The target was the nucleotidyl transferase AbiEii toxin of a type IV toxin-antitoxin system from Verrucomicrobiota.

Target sequence: MEGETREELTRPPDDRDVAALARELNRLGARYVVIGGVAINRLGFVRATDDLDLLIARDLVNQRLVRKALEILPDKAVRELDEREDLAAWVVVRINDEITVDLMTEATGIGYDEAERYIEWQEVQGVRVPFANAELMLRFKQGWRDKDAMDRKYLEERRNSPPKEP

Starting minibinder sequence: PSENARRMLAEARRRLGPDVRAFRAESAGRLYYLFVDPDGEEALFRADAPPEPIPVNRKGVFLIPPDPELN

Predicted structure:
Amino acid sequence: MEGETREELTRPPDDRDVAALARELNRLGARYVVIGGVAINRLGFVRATDDLDLLIARDLVNQRLVRKALEILPDKAVRELDEREDLAAWVVVRINDEITVDLMTEATGIGYDEAERYIEWQEVQGVRVPFANAELMLRFKQGWRDKDAMDRKYLEERRNSPPKEP
Amino acid sequence: PSENARRMLAEARRRLGPDVRAFRAESAGRLYYLFVDPDGEEALFRADAPPEPIPVNRKGVFLIPPDPELN
Repeated sequence: MEGETREELTRPPDDRDVAALARELNRLGARYVVIGGVAINRLGFVRATDDLDLLIARDLVNQRLVRKALEILPDKAVRELDEREDLAAWVVVRINDEITVDLMTEATGIGYDEAERYIEWQEVQGVRVPFANAELMLRFKQGWRDKDAMDRKYLEERRNSPPKEP
Repeated sequence: PSENARRMLAEARRRLGPDVRAFRAESAGRLYYLFVDPDGEEALFRADAPPEPIPVNRKGVFLIPPDPELN
């Protein structure tokens, strides 16, 4: 298992990966925010994370900059995307290279233009990196829970309603 | 959903709990099903294979549409 699957599988990202990708994203002038587990770890809530999540501005110019930055990754997995693919058409575009990078143009209804004001810039190995602050991360988590609560309420109402009999 | 998709949903619920969200995923012309629990834990299935999860971190590009087919 281990020997064969290592070439086919990603590894967890670390600070070197975050810094390297952010350096290239910043050099190209891409607009993005690091969210998800990596952002949570920077807020002091240590937990394992399996990917690097980026909320990116949806315009096609920015998408091209992000796609070009991802070419620094060893497997060049981003090249599997059709050149005319619009990343905003998908909920998530997952790039499984040496590490996993998840790209999205919105999360729980929040796009980059709204998320931008919640950026907390931090330094990672000499690179300034735009992280989602605690307020934004809480909004992402609340959005997921709100949907689940509504789903549960609907199911409870249906279970409590007697079936209609002919 | 197909009988195999229902089996995959059942397997995902056994592994991740009852509150999973289901997504279609596409990679290199193949269809996959991805299940995600509220904590972000995932189970990935190749739609044309038996309902056994495969590694979520297989290299390549996965495209997840806004189709909540199994939600």

All structures and binding outcomes described here were predicted by computer, and none was measured.

## Step 1: K59S

The first change, K59S, replaced a binder loop lysine that lay against target residues Glu7 to Leu9 and Asp97 and formed a salt bridge with Asp75. The predicted result was poorer binding. Ser59 made only a backbone hydrogen bond to the target's Asn96, probably because a short, neutral side chain could neither span this acidic patch nor complement its charge. The starting design remained the parent sequence.

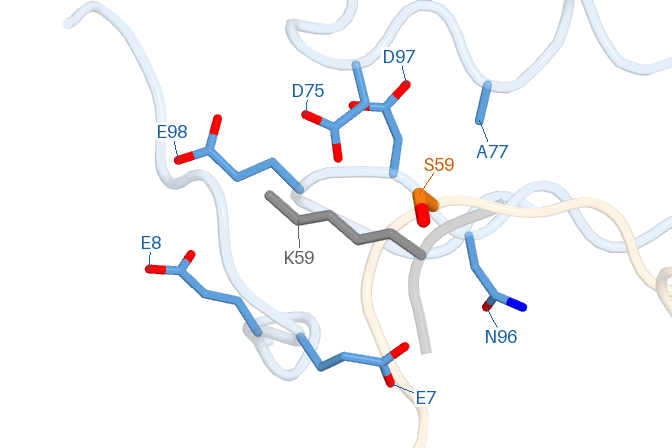
K59S near target Glu7, Glu8, Asp75 and Asp97, with the old side chain in gray, the new one in orange and target residues in blue. Only one of the repeated predictions is pictured each time, with dashes for its possible hydrogen bonds; the text follows the consensus of the predictions, so the two can differ.

## Step 2: E26D

E26D shortened a glutamate in the binder's first strand that rested on the target's Trp90. Predicted binding resembled that of the parent sequence, which was retained. Asp26 had no steady target contact, and the salt bridge from binder Glu42 to target Arg94 also lapsed, suggesting that neither interaction was essential.

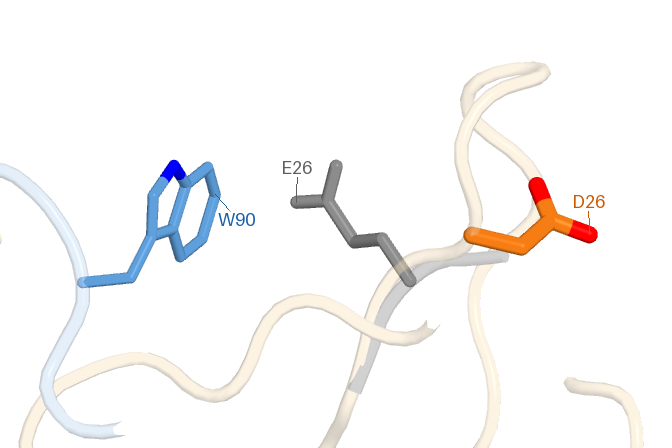
E26D beside target Trp90.

## Step 3: E26D, P55R and L63A

This step combined E26D with P55R, at a loop proline touching the target's Leu9, and L63A, at a fourth-strand leucine packed against target Trp90 and Val93. The modelled interface was far less stable, and the changes were discarded. The binder could not be placed with confidence. Since E26D alone had been tolerated, the lost hydrophobic bulk at position 63 or the arginine at 55 was the likelier cause.

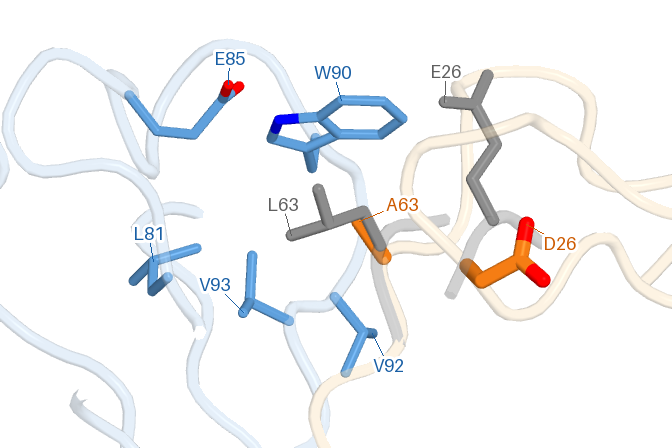
L63A and E26D, with target Leu81, Trp90 and Val93.

## Step 4: E42Y

E42Y replaced the third-strand glutamate that paired with the target's Arg94. The variant was flagged as probably binding more loosely than the parent sequence and was dropped. Tyr42 found no steady partner on the target. The lost charge pair may have mattered, but it had lapsed harmlessly in step 2, so the ring itself may also have fitted poorly.

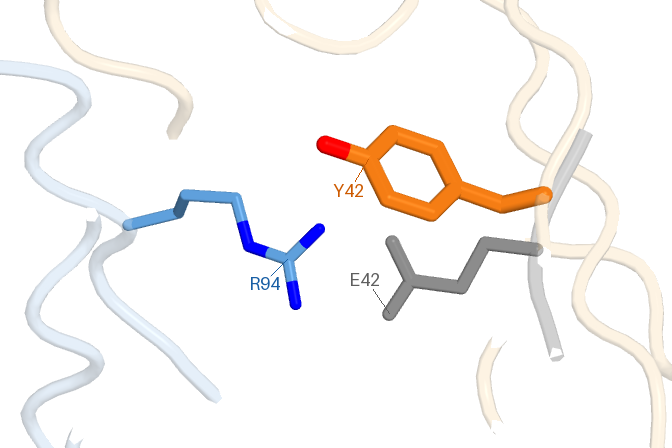
E42Y beside target Arg94.

## Step 5: R58K and I64F

R58K altered a loop residue whose backbone bonded to the target's Asn96. I64F enlarged a residue that paired through its backbone with target Val91 and Val92 and packed on the latter. Given both changes, the binder was expected to bind better, and this variant became the parent sequence. The backbone bonds persisted, and Phe64 additionally reached the target's Phe45. That aromatic contact may have helped, although the two changes were not separated here.

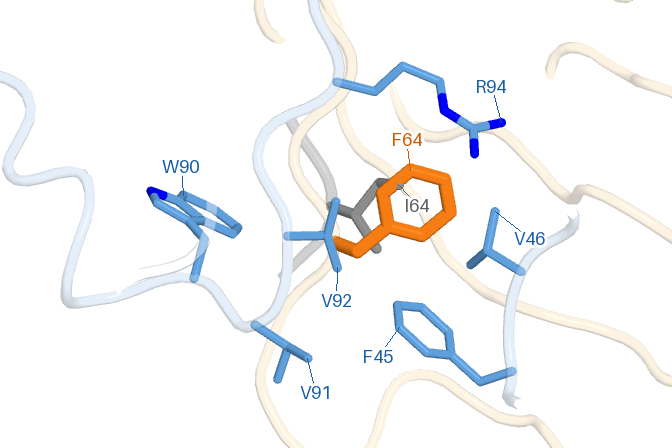
I64F among target Phe45, Val91, Val92 and Arg94.

## Step 6: G40Q and P66V

G40Q added a side chain at a binder position with no steady target contact, while P66V replaced a proline that only grazed target Ala89 and Val91. The net prediction was weaker binding, so neither was kept. Val66 packed on Val91, and Gln40 remained unengaged. These contacts did not explain the decline, though glycine can adopt backbone angles that glutamine tolerates poorly.

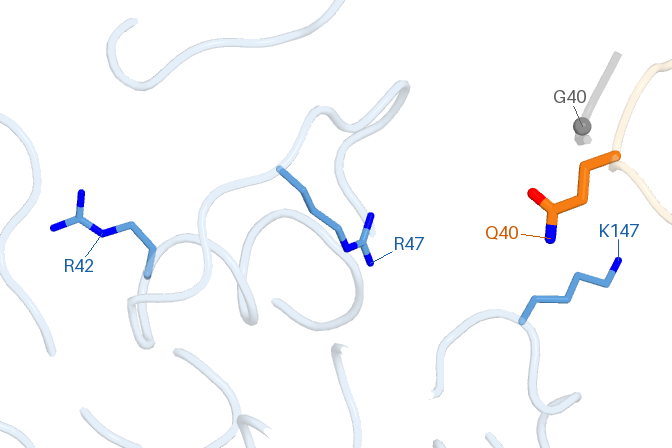
G40Q, with target Arg42, Arg47 and Lys147.

## Step 7: P65E

P65E replaced a proline in the binder's fourth strand that lay on the target's Trp90. Predicted binding far surpassed that of the parent sequence, and the change was adopted. Glu65 still packed on Trp90, but the pose shifted: binder Asn57 regained a hydrogen bond to target Thr10, and binder Val61 reached target Ala77. Proline constrains the backbone and lacks an amide hydrogen, so replacing it with a flexible side chain plausibly let the strand settle while still covering the tryptophan.

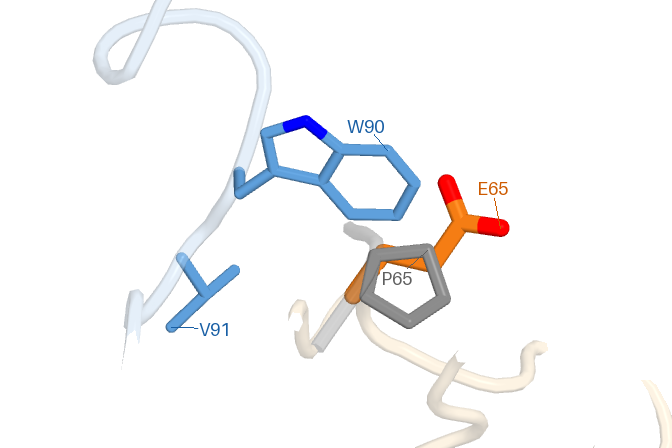
P65E beside target Trp90 and Val91.

## Step 8: K58R

K58R restored the original arginine at a position that met the target's Asn96 through its backbone. The modelled interface was about as stable as before, and Lys58 stayed. Arg58 made the same bond, which needs no particular side chain. This tentatively pointed to I64F as the useful change in step 5, although the surrounding sequence now differed.

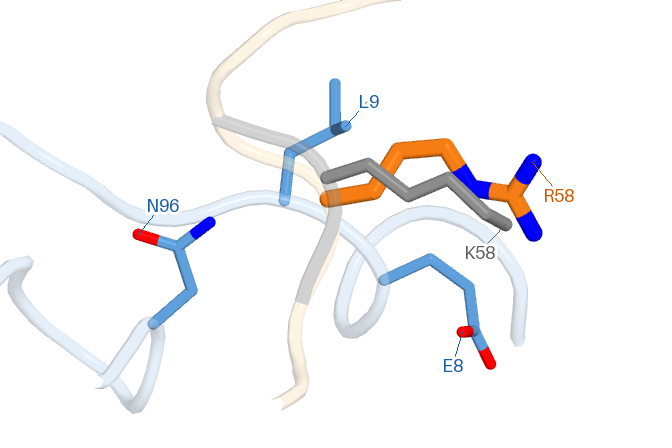
K58R near target Glu8, Leu9 and Asn96.

## Step 9: E42D, P55E and L63F

E42D shortened the partner of target Arg94, P55E replaced the proline on target Leu9, and L63F enlarged the leucine on target Trp90 and Val93. The variant was marked as likely to bind far more loosely and was set aside. In a shifted pose, Asp42 kept its salt bridge but lay near the like charges of target Asp51 and Asp102, and Glu55 merely brushed target Thr10. Phe63 added target Leu81 and Glu85, yet binder Val56 and Asn57 lost backbone bonds to the target. Repulsion and displacement of the loop may both have contributed.

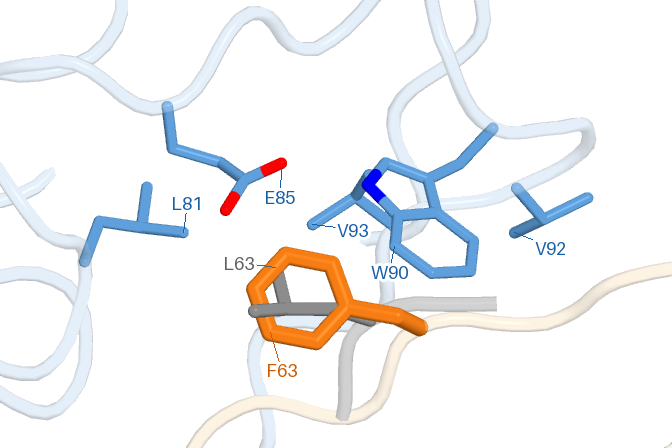
L63F among target Leu81, Glu85, Trp90 and Val93.

## Step 10: F23N, V61P and E65G

F23N changed a binder residue with no steady target contact, and E65G removed the side chain lying on target Trp90. V61P replaced a valine that packed against target Ala77, Glu80, Leu81 and Ile95 and formed a backbone hydrogen bond with Glu80. With these changes the binder was expected to bind far worse, and they were rejected. Pro61 lost Ala77, Ile95 and the hydrogen bond, Gly65 scarcely met Trp90, and the shifted loop lost bonds to target Glu8 and Thr10. Proline and glycine both suit strands poorly, so either could have unsettled this one.

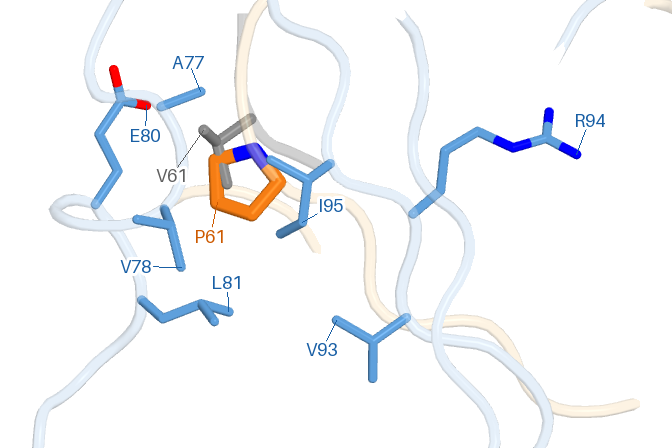
V61P among target Ala77, Glu80, Leu81 and Ile95.

## Step 11: P55D, K59R and V61P

V61P was next paired with P55D, at the contact with target Leu9, and K59R, at the lysine bridging to target Asp75. The overall prediction was much poorer binding, leaving the parent sequence unchanged. The pose moved, and although Asp55 still touched Leu9, Pro61 again lost Ala77 and Ile95. Arg59 paired with target Glu7 instead of Asp75. Positive charge alone evidently did not preserve the loop's arrangement here, though no single change could be blamed.

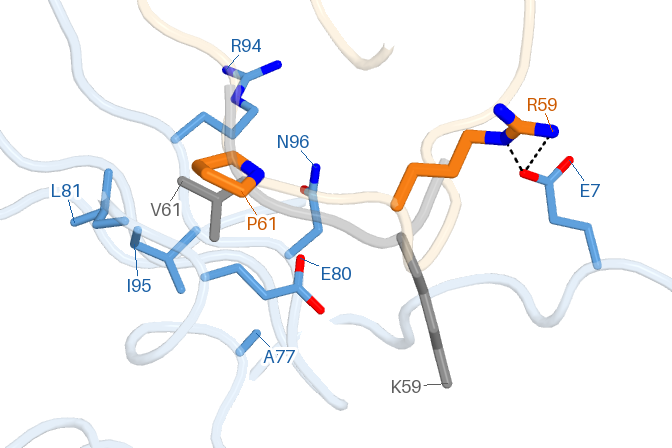
K59R and V61P, with target Glu7, Glu80, Leu81 and Asn96.

## Step 12: E3A

E3A removed a charge from the binder's first helix, at a position with no steady target contact. Computed binding matched that of the parent sequence, and the change was not carried forward. Ala3 was likewise unengaged, consistent with a site away from the interface.

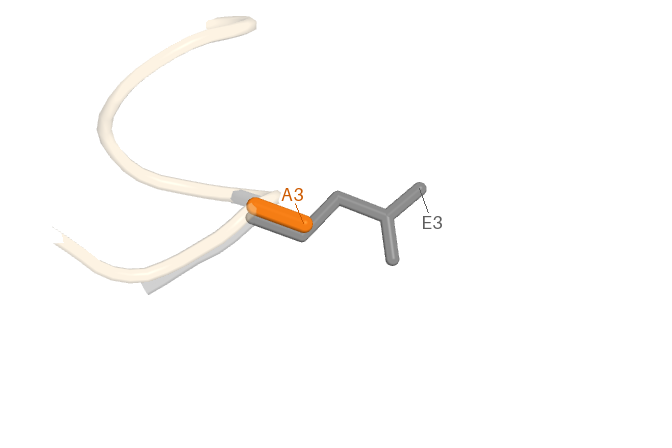
E3A, with no target residue close enough to be drawn.

## Step 13: E65R

E65R reversed the charge of the binder residue lying on target Trp90. The predicted interface remained about as stable, and Glu65 was retained. Arg65 packed on the same tryptophan. The gain in step 7 therefore probably owed little to negative charge, and more to exchanging proline for a long side chain able to lie across the ring.

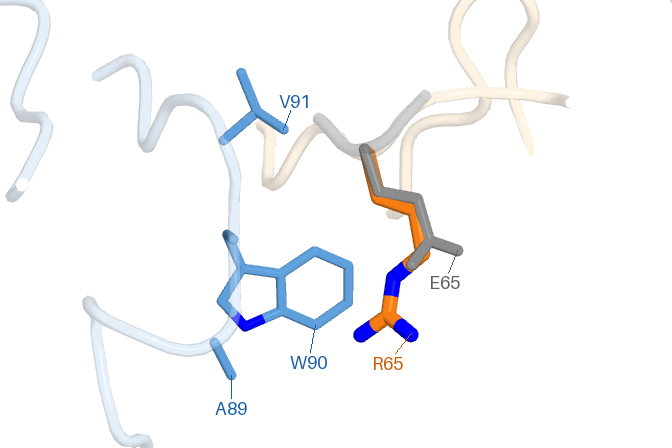
E65R near target Ala89, Trp90 and Val91.

## Step 14: F23L and L63Y

F23L altered a binder residue lacking steady target contact, and L63Y replaced the leucine on target Trp90 and Val93. The pair was flagged as probably weakening binding and was not kept. Leu23 stayed unengaged, while Tyr63 extended to target Leu81 and Glu85. Binder Val61, however, lost its contact with target Ala77 and its bond to Glu80. As with Phe63, a larger ring may have displaced neighbouring interactions, although an effect of F23L on the binder's fold could not be excluded.

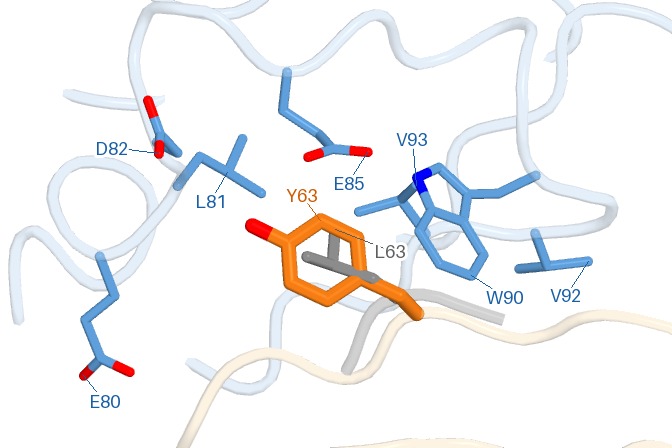
L63Y among target Leu81, Glu85, Trp90 and Val93.

## Step 15: F23P, N57Q and F64R

F23P put proline into the binder's first strand, and N57Q lengthened an asparagine hydrogen-bonded to both the side chain and backbone of target Thr10. F64R replaced the ring packed on target Val92 and Arg94. So altered, the binder was expected to bind much worse, and the parent sequence stood. Gln57 kept its backbone pairing with Thr10 but lost the side-chain bonds, and Arg64 brought positive charge close to Arg94. Pro23 made no steady contact but may have distorted its strand. Any of these could have contributed.

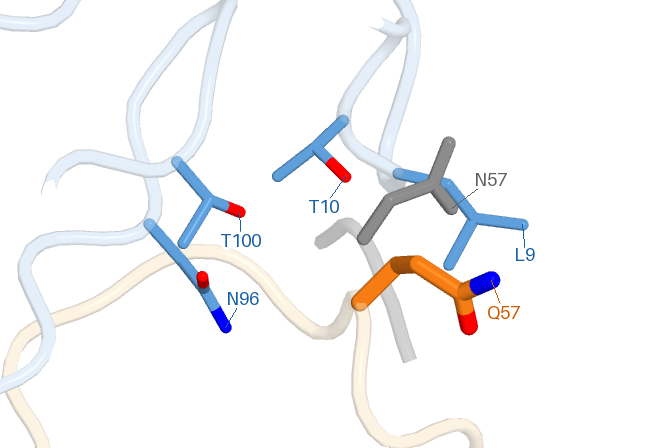
N57Q near target Leu9, Thr10 and Asn96.

## Step 16: L9K, F64I and P66F

L9K changed a binder helix residue with no steady target contact. F64I restored isoleucine at the position touching target Val92 and Arg94, and P66F replaced the proline resting on target Val91. On balance, binding was predicted to improve, and all three changes entered the parent sequence. Lys9 remained unengaged, Ile64 kept its backbone pairing and its packing on Val92, and Phe66 only skimmed Val91. The contacts offered no clear explanation, but an aromatic residue at position 64 was evidently dispensable in this context.

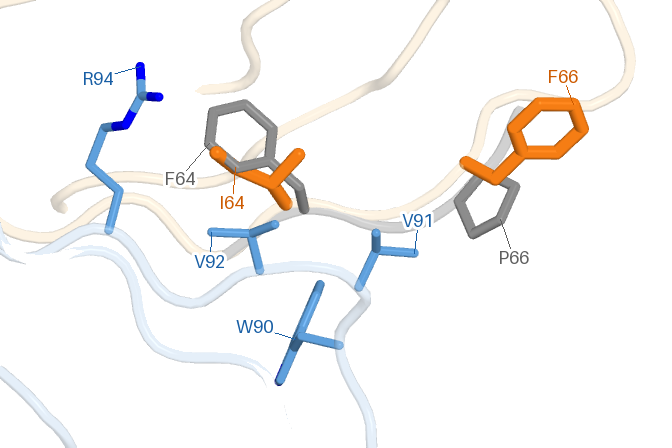
F64I and P66F, with target Trp90, Val91, Val92 and Arg94.

## Step 17: R21K, K58Q and V61I

R21K altered the binder residue lying on target Trp144, and K58Q the one whose backbone bonded to target Asn96. V61I enlarged the valine seated among target Ala77, Glu80, Leu81 and Ile95. Predicted binding was comparable to that of the parent sequence, which was kept. Lys21 still packed on Trp144 and gained a hydrogen bond to its backbone, and Gln58 preserved the Asn96 bond. Ile61 held Ala77 and Ile95 but lost Glu80 and Leu81. The changes may have been individually mild or may have offset one another.

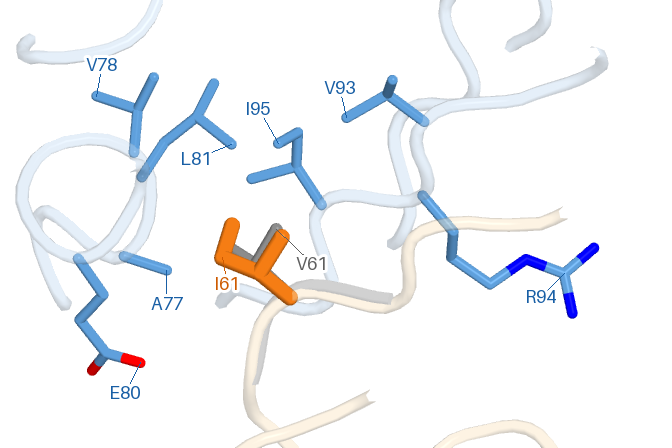
V61I among target Ala77, Glu80, Leu81 and Ile95.

## The final design and the target's preferences

The best design came from step 16 and differed from the start by L9K, R58K, P65E and P66F. It was predicted to bind far better than the starting design, with a confidently modelled interface.

Final sequence: PSENARRMKAEARRRLGPDVRAFRAESAGRLYYLFVDPDGEEALFRADAPPEPIPVNKKGVFLIEFDPELN

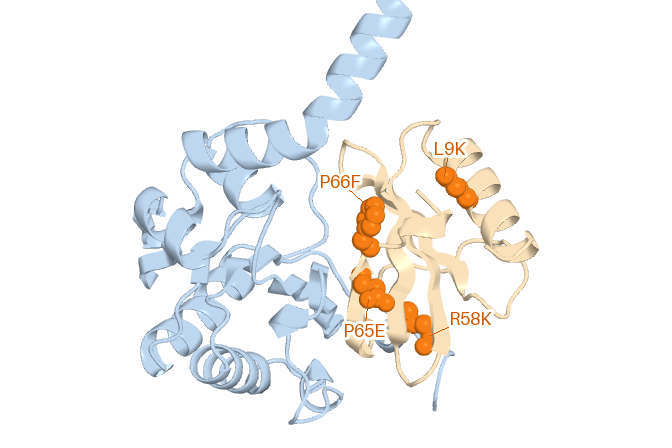
The whole final complex, with the target in pale blue, the binder in pale orange and side chains that differ from the start as orange spheres.

The predictions favored an interface carried by binder positions 55 to 65, with the fourth strand pairing through its backbone along target Val91 to Asn96. The clearest preferences, each supported by a single change, were for Lys59 over serine in the acidic patch around target Asp75, for Glu42 over tyrosine opposite target Arg94, and for a long side chain of either charge, rather than proline, at position 65 over target Trp90.

Combined changes suggested, less firmly, keeping Pro55 on target Leu9 and Asn57 at target Thr10. They also favored valine or isoleucine at 61, leucine at 63, and isoleucine or phenylalanine at 64. Positions 3, 26 and 58 tolerated the changes tried, and either arginine or lysine at 21 could cover target Trp144. The features to avoid, which all appeared in variants with poorer predicted binding, were proline at 61, glycine at 65, alanine or an aromatic ring at 63, and a positive charge at 64 beside target Arg94.